The target is an IrrE N-terminal-like domain-containing protein from Clostridia.

Target sequence: MELVFAILLRKGCVSIMISPERKKVIASIERLVAQFRTRNPFLLASYLDMEVIKRELPDGIAGLVAELYGSVMIILDPSLPDCEARYIVAHEIYHHLDEHPDLRLLKRTFFGDKYEYRSDLFAAALLIDEMPEEGETDVSFAARLGVPVRLVRLWFFPAA

Starting binder sequence: MKVFKINLKEFAGVRQGNKEAILALLLEIAEPAAEFQRKYPDKRVYVDITPSPDDPDTLIVRIYPEE

This is the structural model for those sequences.
Amino acid sequence: MELVFAILLRKGCVSIMISPERKKVIASIERLVAQFRTRNPFLLASYLDMEVIKRELPDGIAGLVAELYGSVMIILDPSLPDCEARYIVAHEIYHHLDEHPDLRLLKRTFFGDKYEYRSDLFAAALLIDEMPEEGETDVSFAARLGVPVRLVRLWFFPAA
Amino acid sequence: MKVFKINLKEFAGVRQGNKEAILALLLEIAEPAAEFQRKYPDKRVYVDITPSPDDPDTLIVRIYPEE
Repeated sequence: MELVFAILLRKGCVSIMISPERKKVIASIERLVAQFRTRNPFLLASYLDMEVIKRELPDGIAGLVAELYGSVMIILDPSLPDCEARYIVAHEIYHHLDEHPDLRLLKRTFFGDKYEYRSDLFAAALLIDEMPEEGETDVSFAARLGVPVRLVRLWFFPAA
Repeated sequence: MKVFKINLKEFAGVRQGNKEAILALLLEIAEPAAEFQRKYPDKRVYVDITPSPDDPDTLIVRIYPEE
């Protein structure tokens, strides 16, 4: 299902400015961009000493994130499309800044998990740095930005 | 809960921060963790890794679901 942004942008912009969680993630991103001068999640991960590694993972697991013996690693299954890899790295940067688990599994279907909501907002705010054009669909906008459509929907469509 | 042991001698350099050794260790843990996750598909699964108090070359791995 595709959504036309022209009608929803007027509603979505107001919704974005109200949420306390959105304000927190936007502030975090502003600090990162001020310090590192980039929104590229792979560059940010590198500057944060997080190593991104591609390795085949067991069925149902898109990634592993671990901090162990002074190393922070994001291991991604090579089958992931580039937009999914960008989303996962952005998502995990937030966890790295906010908490430091010993090892975390990233399910291929974890999006929309209530525990992950703030990290998903962070990924959206980091990767979605412009407004859609009038009449642009969510699918077209997501493809242009190199992000999953569900992330665009999370950011602009609060009920979805 | 699933509990098992890993011998660090099989992963030389892990304690010194050797990244290839750490990667190999994590991949060794990934399979049983994924198997456990498949048993609880609607829950977050946690993995704790701690050294054995009786043997510093032995890691105890605990895999458990959220409540």

All structures and binding outcomes here come from computational prediction, not from measurement.

## Trial 1

Problem: Do V14A, in a binder loop, and A30F, in its first helix, reduce affinity for the target?

Solution: Yes, predicted affinity decreases. A14 still touches target Y69, as valine did. F30 keeps target L64 but trades P58 for L105, and binder R44 no longer rests against target E116. The ring may be too bulky here, though either substitution could be responsible. The starting binder remains the working design, the best so far and the basis for the next trial.

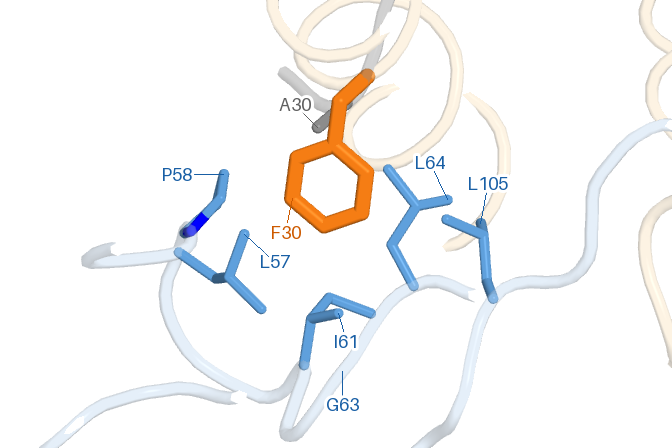
A30F near target P58, L64 and L105, with the old side chain gray, the new one orange and target residues blue. Here and below, any dashes link polar atoms that lie close in one sampled model; a bond that most other predictions lack is treated as absent in the text.

## Trial 2

Problem: Would L8Y, in a loop, and V47T, in the second strand, tighten or loosen the binder's grip?

Solution: Loosen it, the model predicts. Y8 leans against and hydrogen-bonds to target Y69, which leucine only grazed. T47 keeps valine's contact with target L103. Placing a hydroxyl beside that leucine may be costly, but the contacts alone do not explain the decline. Neither substitution is kept.

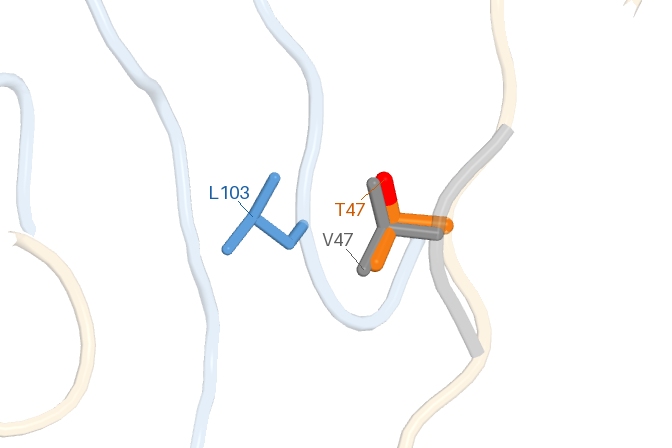
V47T beside target L103.

## Trial 3

Problem: Which better describes the variant with Q37A and R38Q, both in the first helix: a stronger binder than the working design, or a weaker one?

Solution: Neither; it is predicted to bind about equally. Position 37 loses target K107, and position 38 loses its hydrogen bond to the backbone of target D59, while binder R44 picks up target F110. The lost contacts appear dispensable. The working design stays.

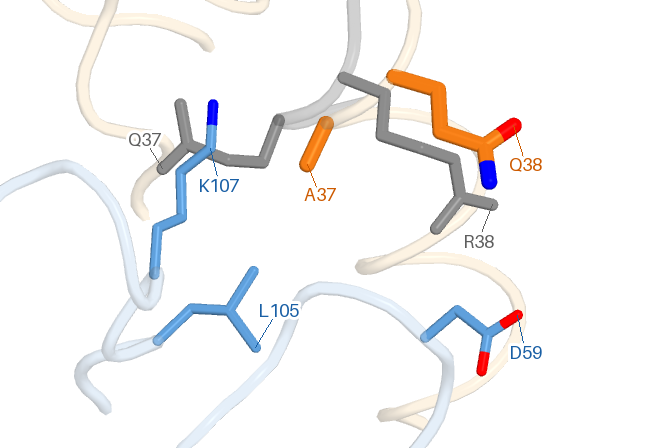
Q37A and R38Q with target D59, L105 and K107.

## Trial 4

Problem: Would a variant with A34E in the first helix and R44Y in the second strand be a stronger or a weaker candidate?

Solution: Much weaker, the prediction suggests. E34 keeps target I61 but loses P58. Y44 replaces the salt bridge to target E116 with a hydrogen bond and trades Y115 for F110. The binder shifts, losing hydrogen bonds to target D59 and K107. A larger, charged residue may fit poorly in alanine's nonpolar spot, though its effect is not isolated. Both are discarded.

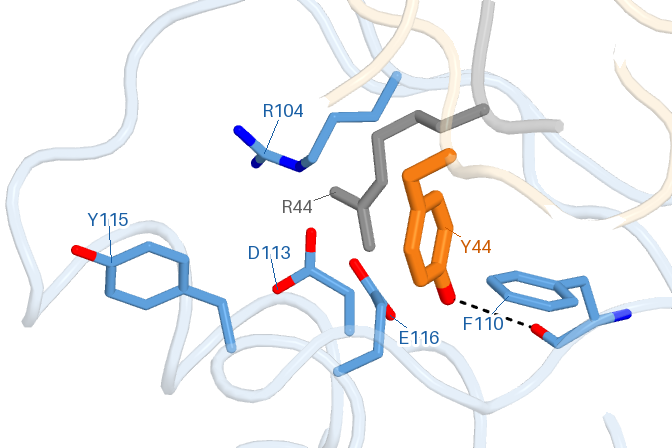
R44Y among target F110, D113, Y115 and E116.

## Trial 5

Problem: Does pairing A30F in the first helix with I49Y in the second strand reduce affinity?

Solution: Yes, computed affinity falls. F30 holds target L64 but again loses P58. Y49 settles against target L68 and L106, where isoleucine only brushed L68 and L103, and binder L26 loses target I75. A second decline involving F30 hints that its ring disturbs the seating of the helix. The working design is unchanged.

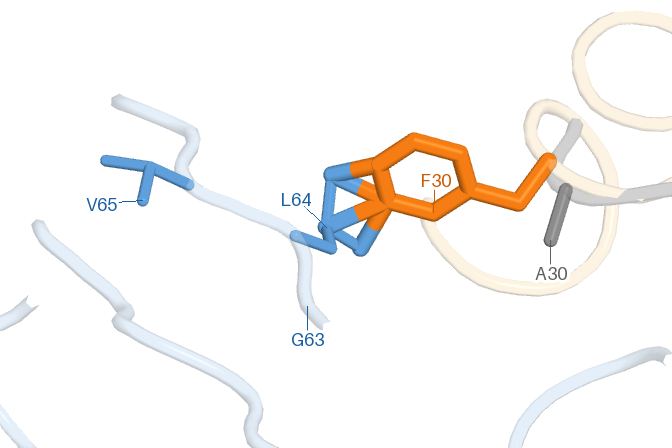
A30F near target G63, L64 and V65, with the old binder laid onto the new pose.

## Trial 6

Problem: Would L8D in a loop and K19R in the first helix tighten or loosen the grip?

Solution: Likely neither; predicted binding is about the same. D8 gives up a marginal contact with target Y69. R19 preserves lysine's salt bridge to target E51 and its contact with M73, so either long, positive side chain seems to serve. Neither substitution is adopted.

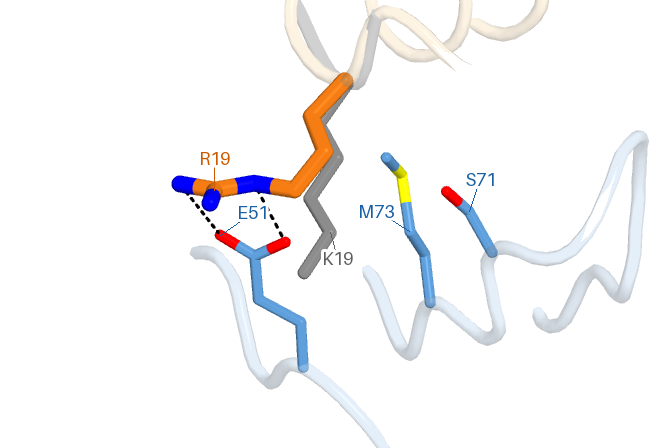
K19R with target E51, S71 and M73.

## Trial 7

Problem: With E20K and L27K in the first helix, is the binder stronger or weaker than the working design?

Solution: Weaker, by prediction. E20 lay just within reach of target R55, and K20 makes no lasting contact. L27 rested against that arginine, whereas K27 brings a positive charge close to it. Repulsion and lost nonpolar contact are plausible causes. Both are dropped.

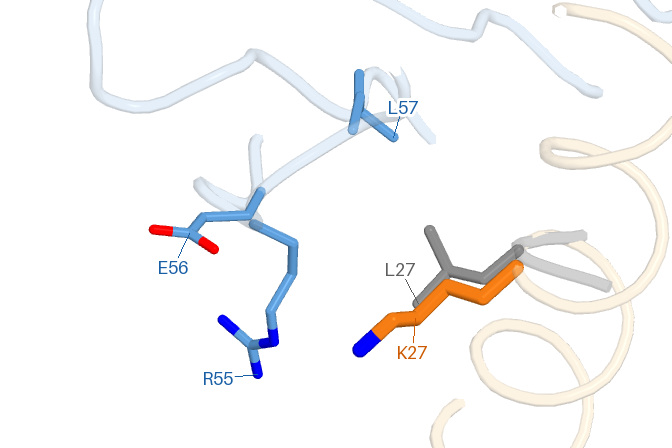
L27K near target R55, E56 and L57.

## Trial 8

Problem: Would E31S and Q37E, both in the first helix, make a stronger or a weaker candidate?

Solution: A weaker one, the model suggests. The short S31 scarcely reaches target P58, which glutamate lay against. E37 leaves target K107 and only skims G60, so a nearby opposite charge does not guarantee a salt bridge. Since position 37 lost K107 harmlessly in trial 3, that loss alone is an unlikely explanation. Neither is retained.

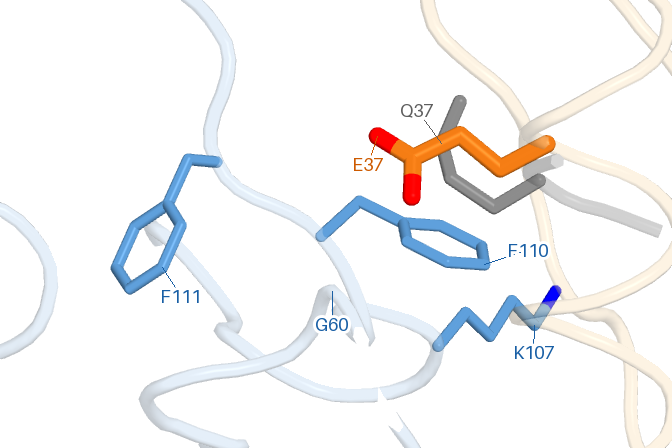
Q37E with target G60, K107, F110 and F111.

## Trial 9

Problem: Do A30V and Q37D, in the first helix, reduce affinity?

Solution: No, predicted affinity seems steady. V30 keeps target P58 and L64 and adds L57, while D37 forms a salt bridge with target K107 that glutamine could not. However, binder E31 loses target P58, and binder R38 loses its hydrogen bond to target D59. Gains and losses may cancel. The working design stands.

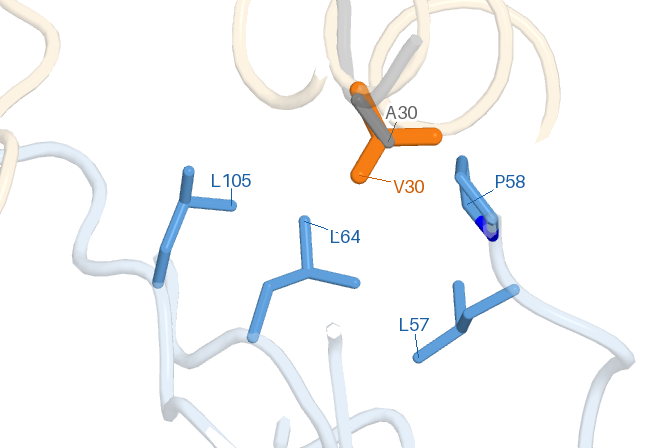
A30V among target L57, P58, L64 and L105.

## Trial 10

Problem: Would the loop substitution R15L tighten or loosen the grip?

Solution: Neither, as far as the prediction shows. Leucine lies against target Y69 as arginine did, suggesting that this contact relies on the side chain's carbon atoms more than its charge. R15 stays.

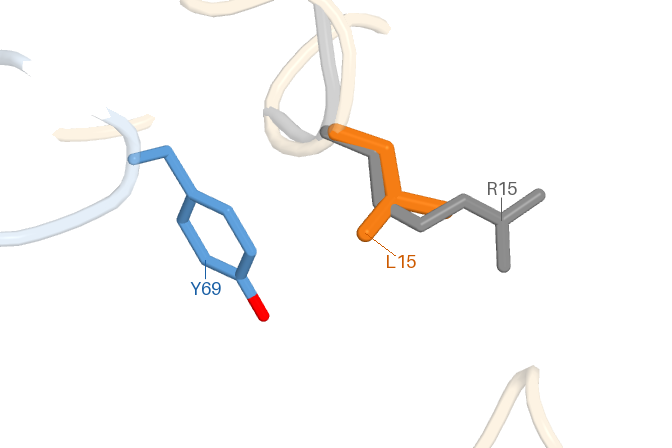
R15L beside target Y69.

## Trial 11

Problem: Which describes the variant with L23E and A34L in the first helix: stronger than the working design, or weaker?

Solution: Far weaker, in the prediction. The model cannot place this binder with confidence, so its new contacts are unknown. L23 lay against target R55 and I75, and A34 against target P58 and I61. Burying a charge at 23 or crowding 34 could each disrupt the fit. Both are rejected.

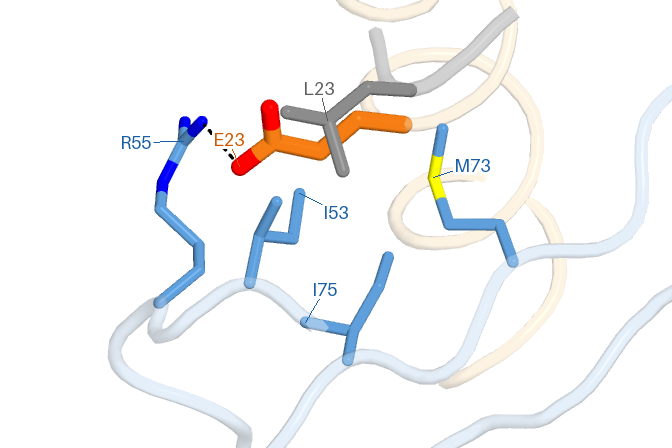
L23E with target I53, R55, M73 and I75.

## Trial 12

Problem: Would the loop substitutions V14S and P41Y give a stronger or a weaker candidate?

Solution: A much weaker one is predicted, with no reliable binding arrangement. V14 touched target Y69, and the backbone of P41 hydrogen-bonded to target K107. Serine offers less nonpolar surface, and removing proline may relax the loop, but either explanation is tentative. Neither substitution survives.

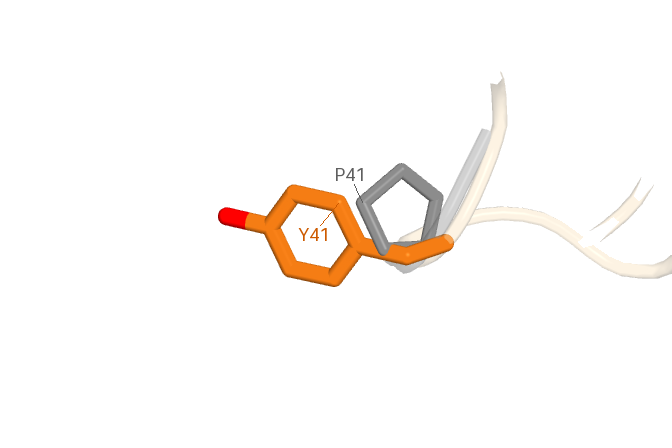
P41Y, with no target residue close enough to be drawn.

## Trial 13

Problem: Do L26Y and A34I, in the first helix, reduce affinity?

Solution: Yes, modelled affinity drops sharply. Y26 keeps target A66, exchanges I75 for L68, M73 and L103, and hydrogen-bonds to the backbone of target E67 and L68. I34 adds target L105 to P58 and I61. Yet binder R15, K19 and A30 lose target Y69, M73 and P58, respectively. The larger side chains may gain their contacts by displacing the helix. Both are set aside.

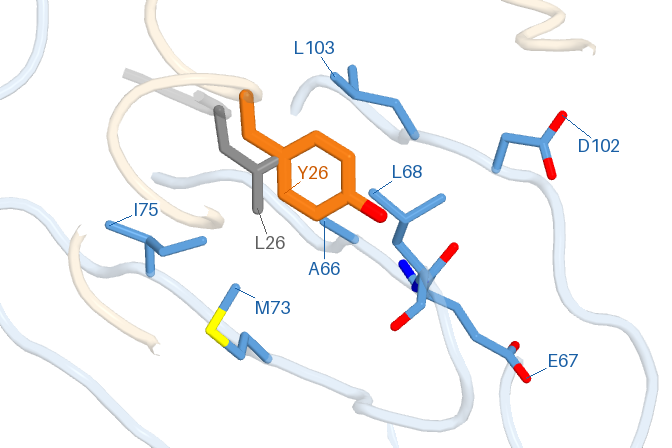
L26Y among target A66, E67, L68, M73, I75 and L103.

## Trial 14

Problem: Would I29L in the first helix and V47A in the second strand tighten or loosen the grip?

Solution: Tighten it, according to the model. L29 sits against target L103, which isoleucine hardly reached. A47 still touches L103 and adds a backbone-to-backbone hydrogen bond with it. Binder L23 and L26 gain target M73, and binder L27 gains target I75, although the hydrogen bond to target D59 goes. Alanine, smaller than valine or threonine, may let the backbones approach, but the credit belongs to the pair. Both enter the working design.

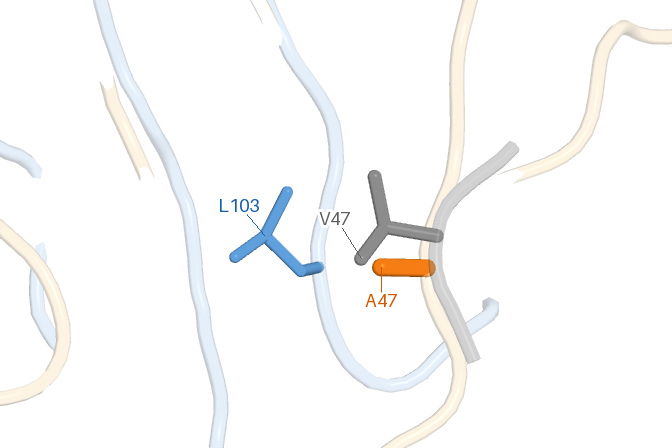
V47A beside target L103.

## Trial 15

Problem: With R44N and Y46F in the second strand, is the binder stronger or weaker than the working design?

Solution: Stronger, the prediction says. N44 gives up arginine's contact with target F110 and its salt bridges to D113 and E116, only brushing that region. F46 keeps target P101 and R104 and adds Y115. Exposed salt bridges often contribute little, and a ring without its hydroxyl may nestle better, though the effects cannot be separated. Both are carried forward.

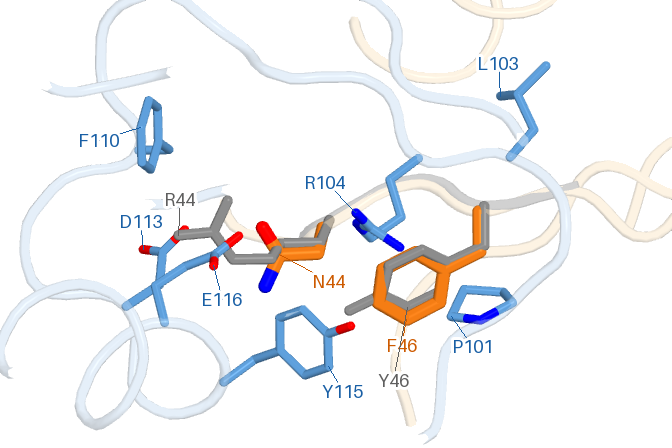
R44N and Y46F near target P101, R104, D113, Y115 and E116.

## Trial 16

Problem: Would E66I, in the third strand, make a stronger or a weaker candidate?

Solution: Stronger, it seems from the model. Glutamate only grazed target Y115, and isoleucine has no persistent target contact, so direct contacts do not explain the gain. Binder V45 now meets target L105, perhaps because strand-favoring isoleucine steadies the binder's sheet. E66I joins the working design.

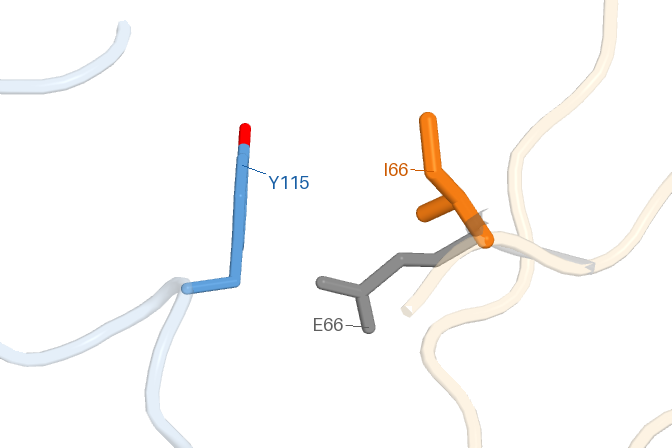
E66I near target Y115.

## Trial 17

Problem: Do L23I and A30L, in the first helix, reduce affinity?

Solution: Yes, predicted affinity falls steeply. I23 keeps target I53 and M73 but loses R55 and I75. L30 adds target L57 to P58, while binder L26, L27 and A34 lose target M73, I75 and I61, respectively. Branching near the backbone at 23, extra bulk at 30, or both may unseat the helix. Neither is kept.

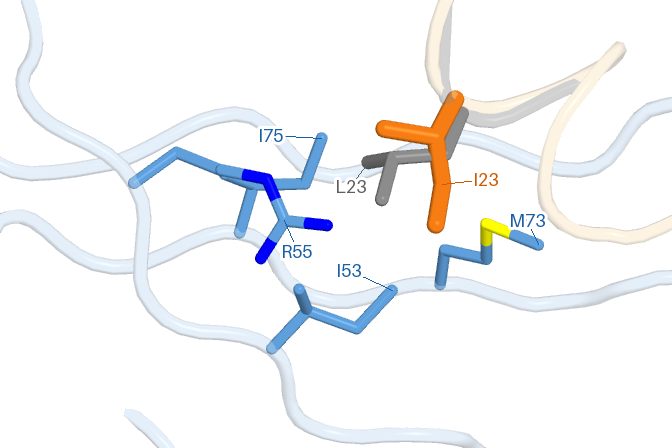
L23I with target I53, R55, M73 and I75.

## Trial 18

Problem: Would L26I, in the first helix, tighten or loosen the grip?

Solution: Loosen it, by the model's estimate. I26 retains target A66, M73 and I75 and adds L64 and L68. Binder I22, however, moves from target L68 to Y69 and S71, while binder R15 loses target Y69 and binder I49 loses target L103. As with tyrosine, a different shape here seems to disturb surrounding contacts. L26 stays.

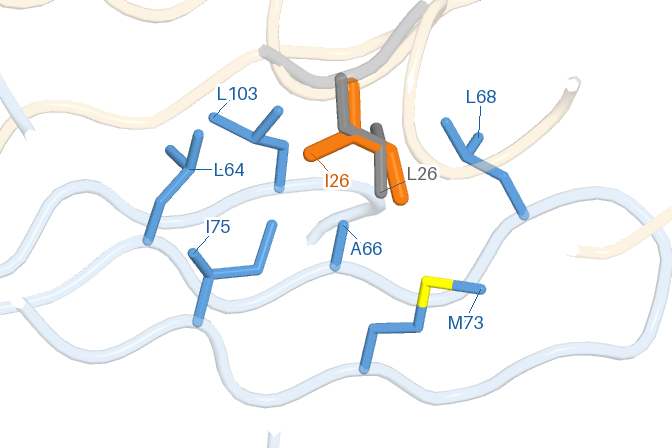
L26I among target L64, A66, L68, M73, I75 and L103.

## What the target wants

The best design comes from trial 16 and carries I29L, R44N, Y46F, V47A and E66I. It is predicted to bind far better than the starting binder, with a confidently modelled interface.

Final binder sequence: MKVFKINLKEFAGVRQGNKEAILALLLELAEPAAEFQRKYPDKNVFADITPSPDDPDTLIVRIYPIE

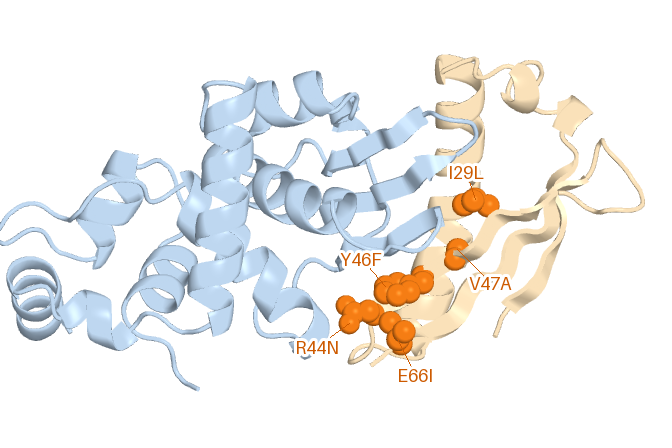
The whole final complex, with the target pale blue, the binder pale orange and side chains that differ from the start as orange spheres.

The predictions favor a nonpolar helix face. Binder I22, L23, L26 and L27 cover target I53, R55, A66, L68, M73 and I75, and binder L29 meets target L103. Leucine is preferred to isoleucine at 26. Small side chains suit binder positions 30 and 34 beside target P58: valine seems tolerable at 30, but every variant with something larger there, or anything replacing A34, fares worse, always alongside another substitution. A positive residue at 19 pairs with target E51, and binder V14 and R15 rest against target Y69.

They also favor backbone pairing between the binder's second strand, at V45, A47 and I49, and target D102, L103 and L105. Alanine at 47, phenylalanine at 46 and asparagine at 44 suit this arrangement, with isoleucine at 66 apparently helping indirectly. The side-chain polar contacts at binder positions 37, 38 and 44 look optional.

The predictions argue against charge at binder position 23, positive charge near target R55, and added bulk at 26, 30 or 34, and they suggest caution in replacing binder V14 or P41. Above all, they favor side chains that preserve the fit of their neighbors over those that merely add contacts of their own.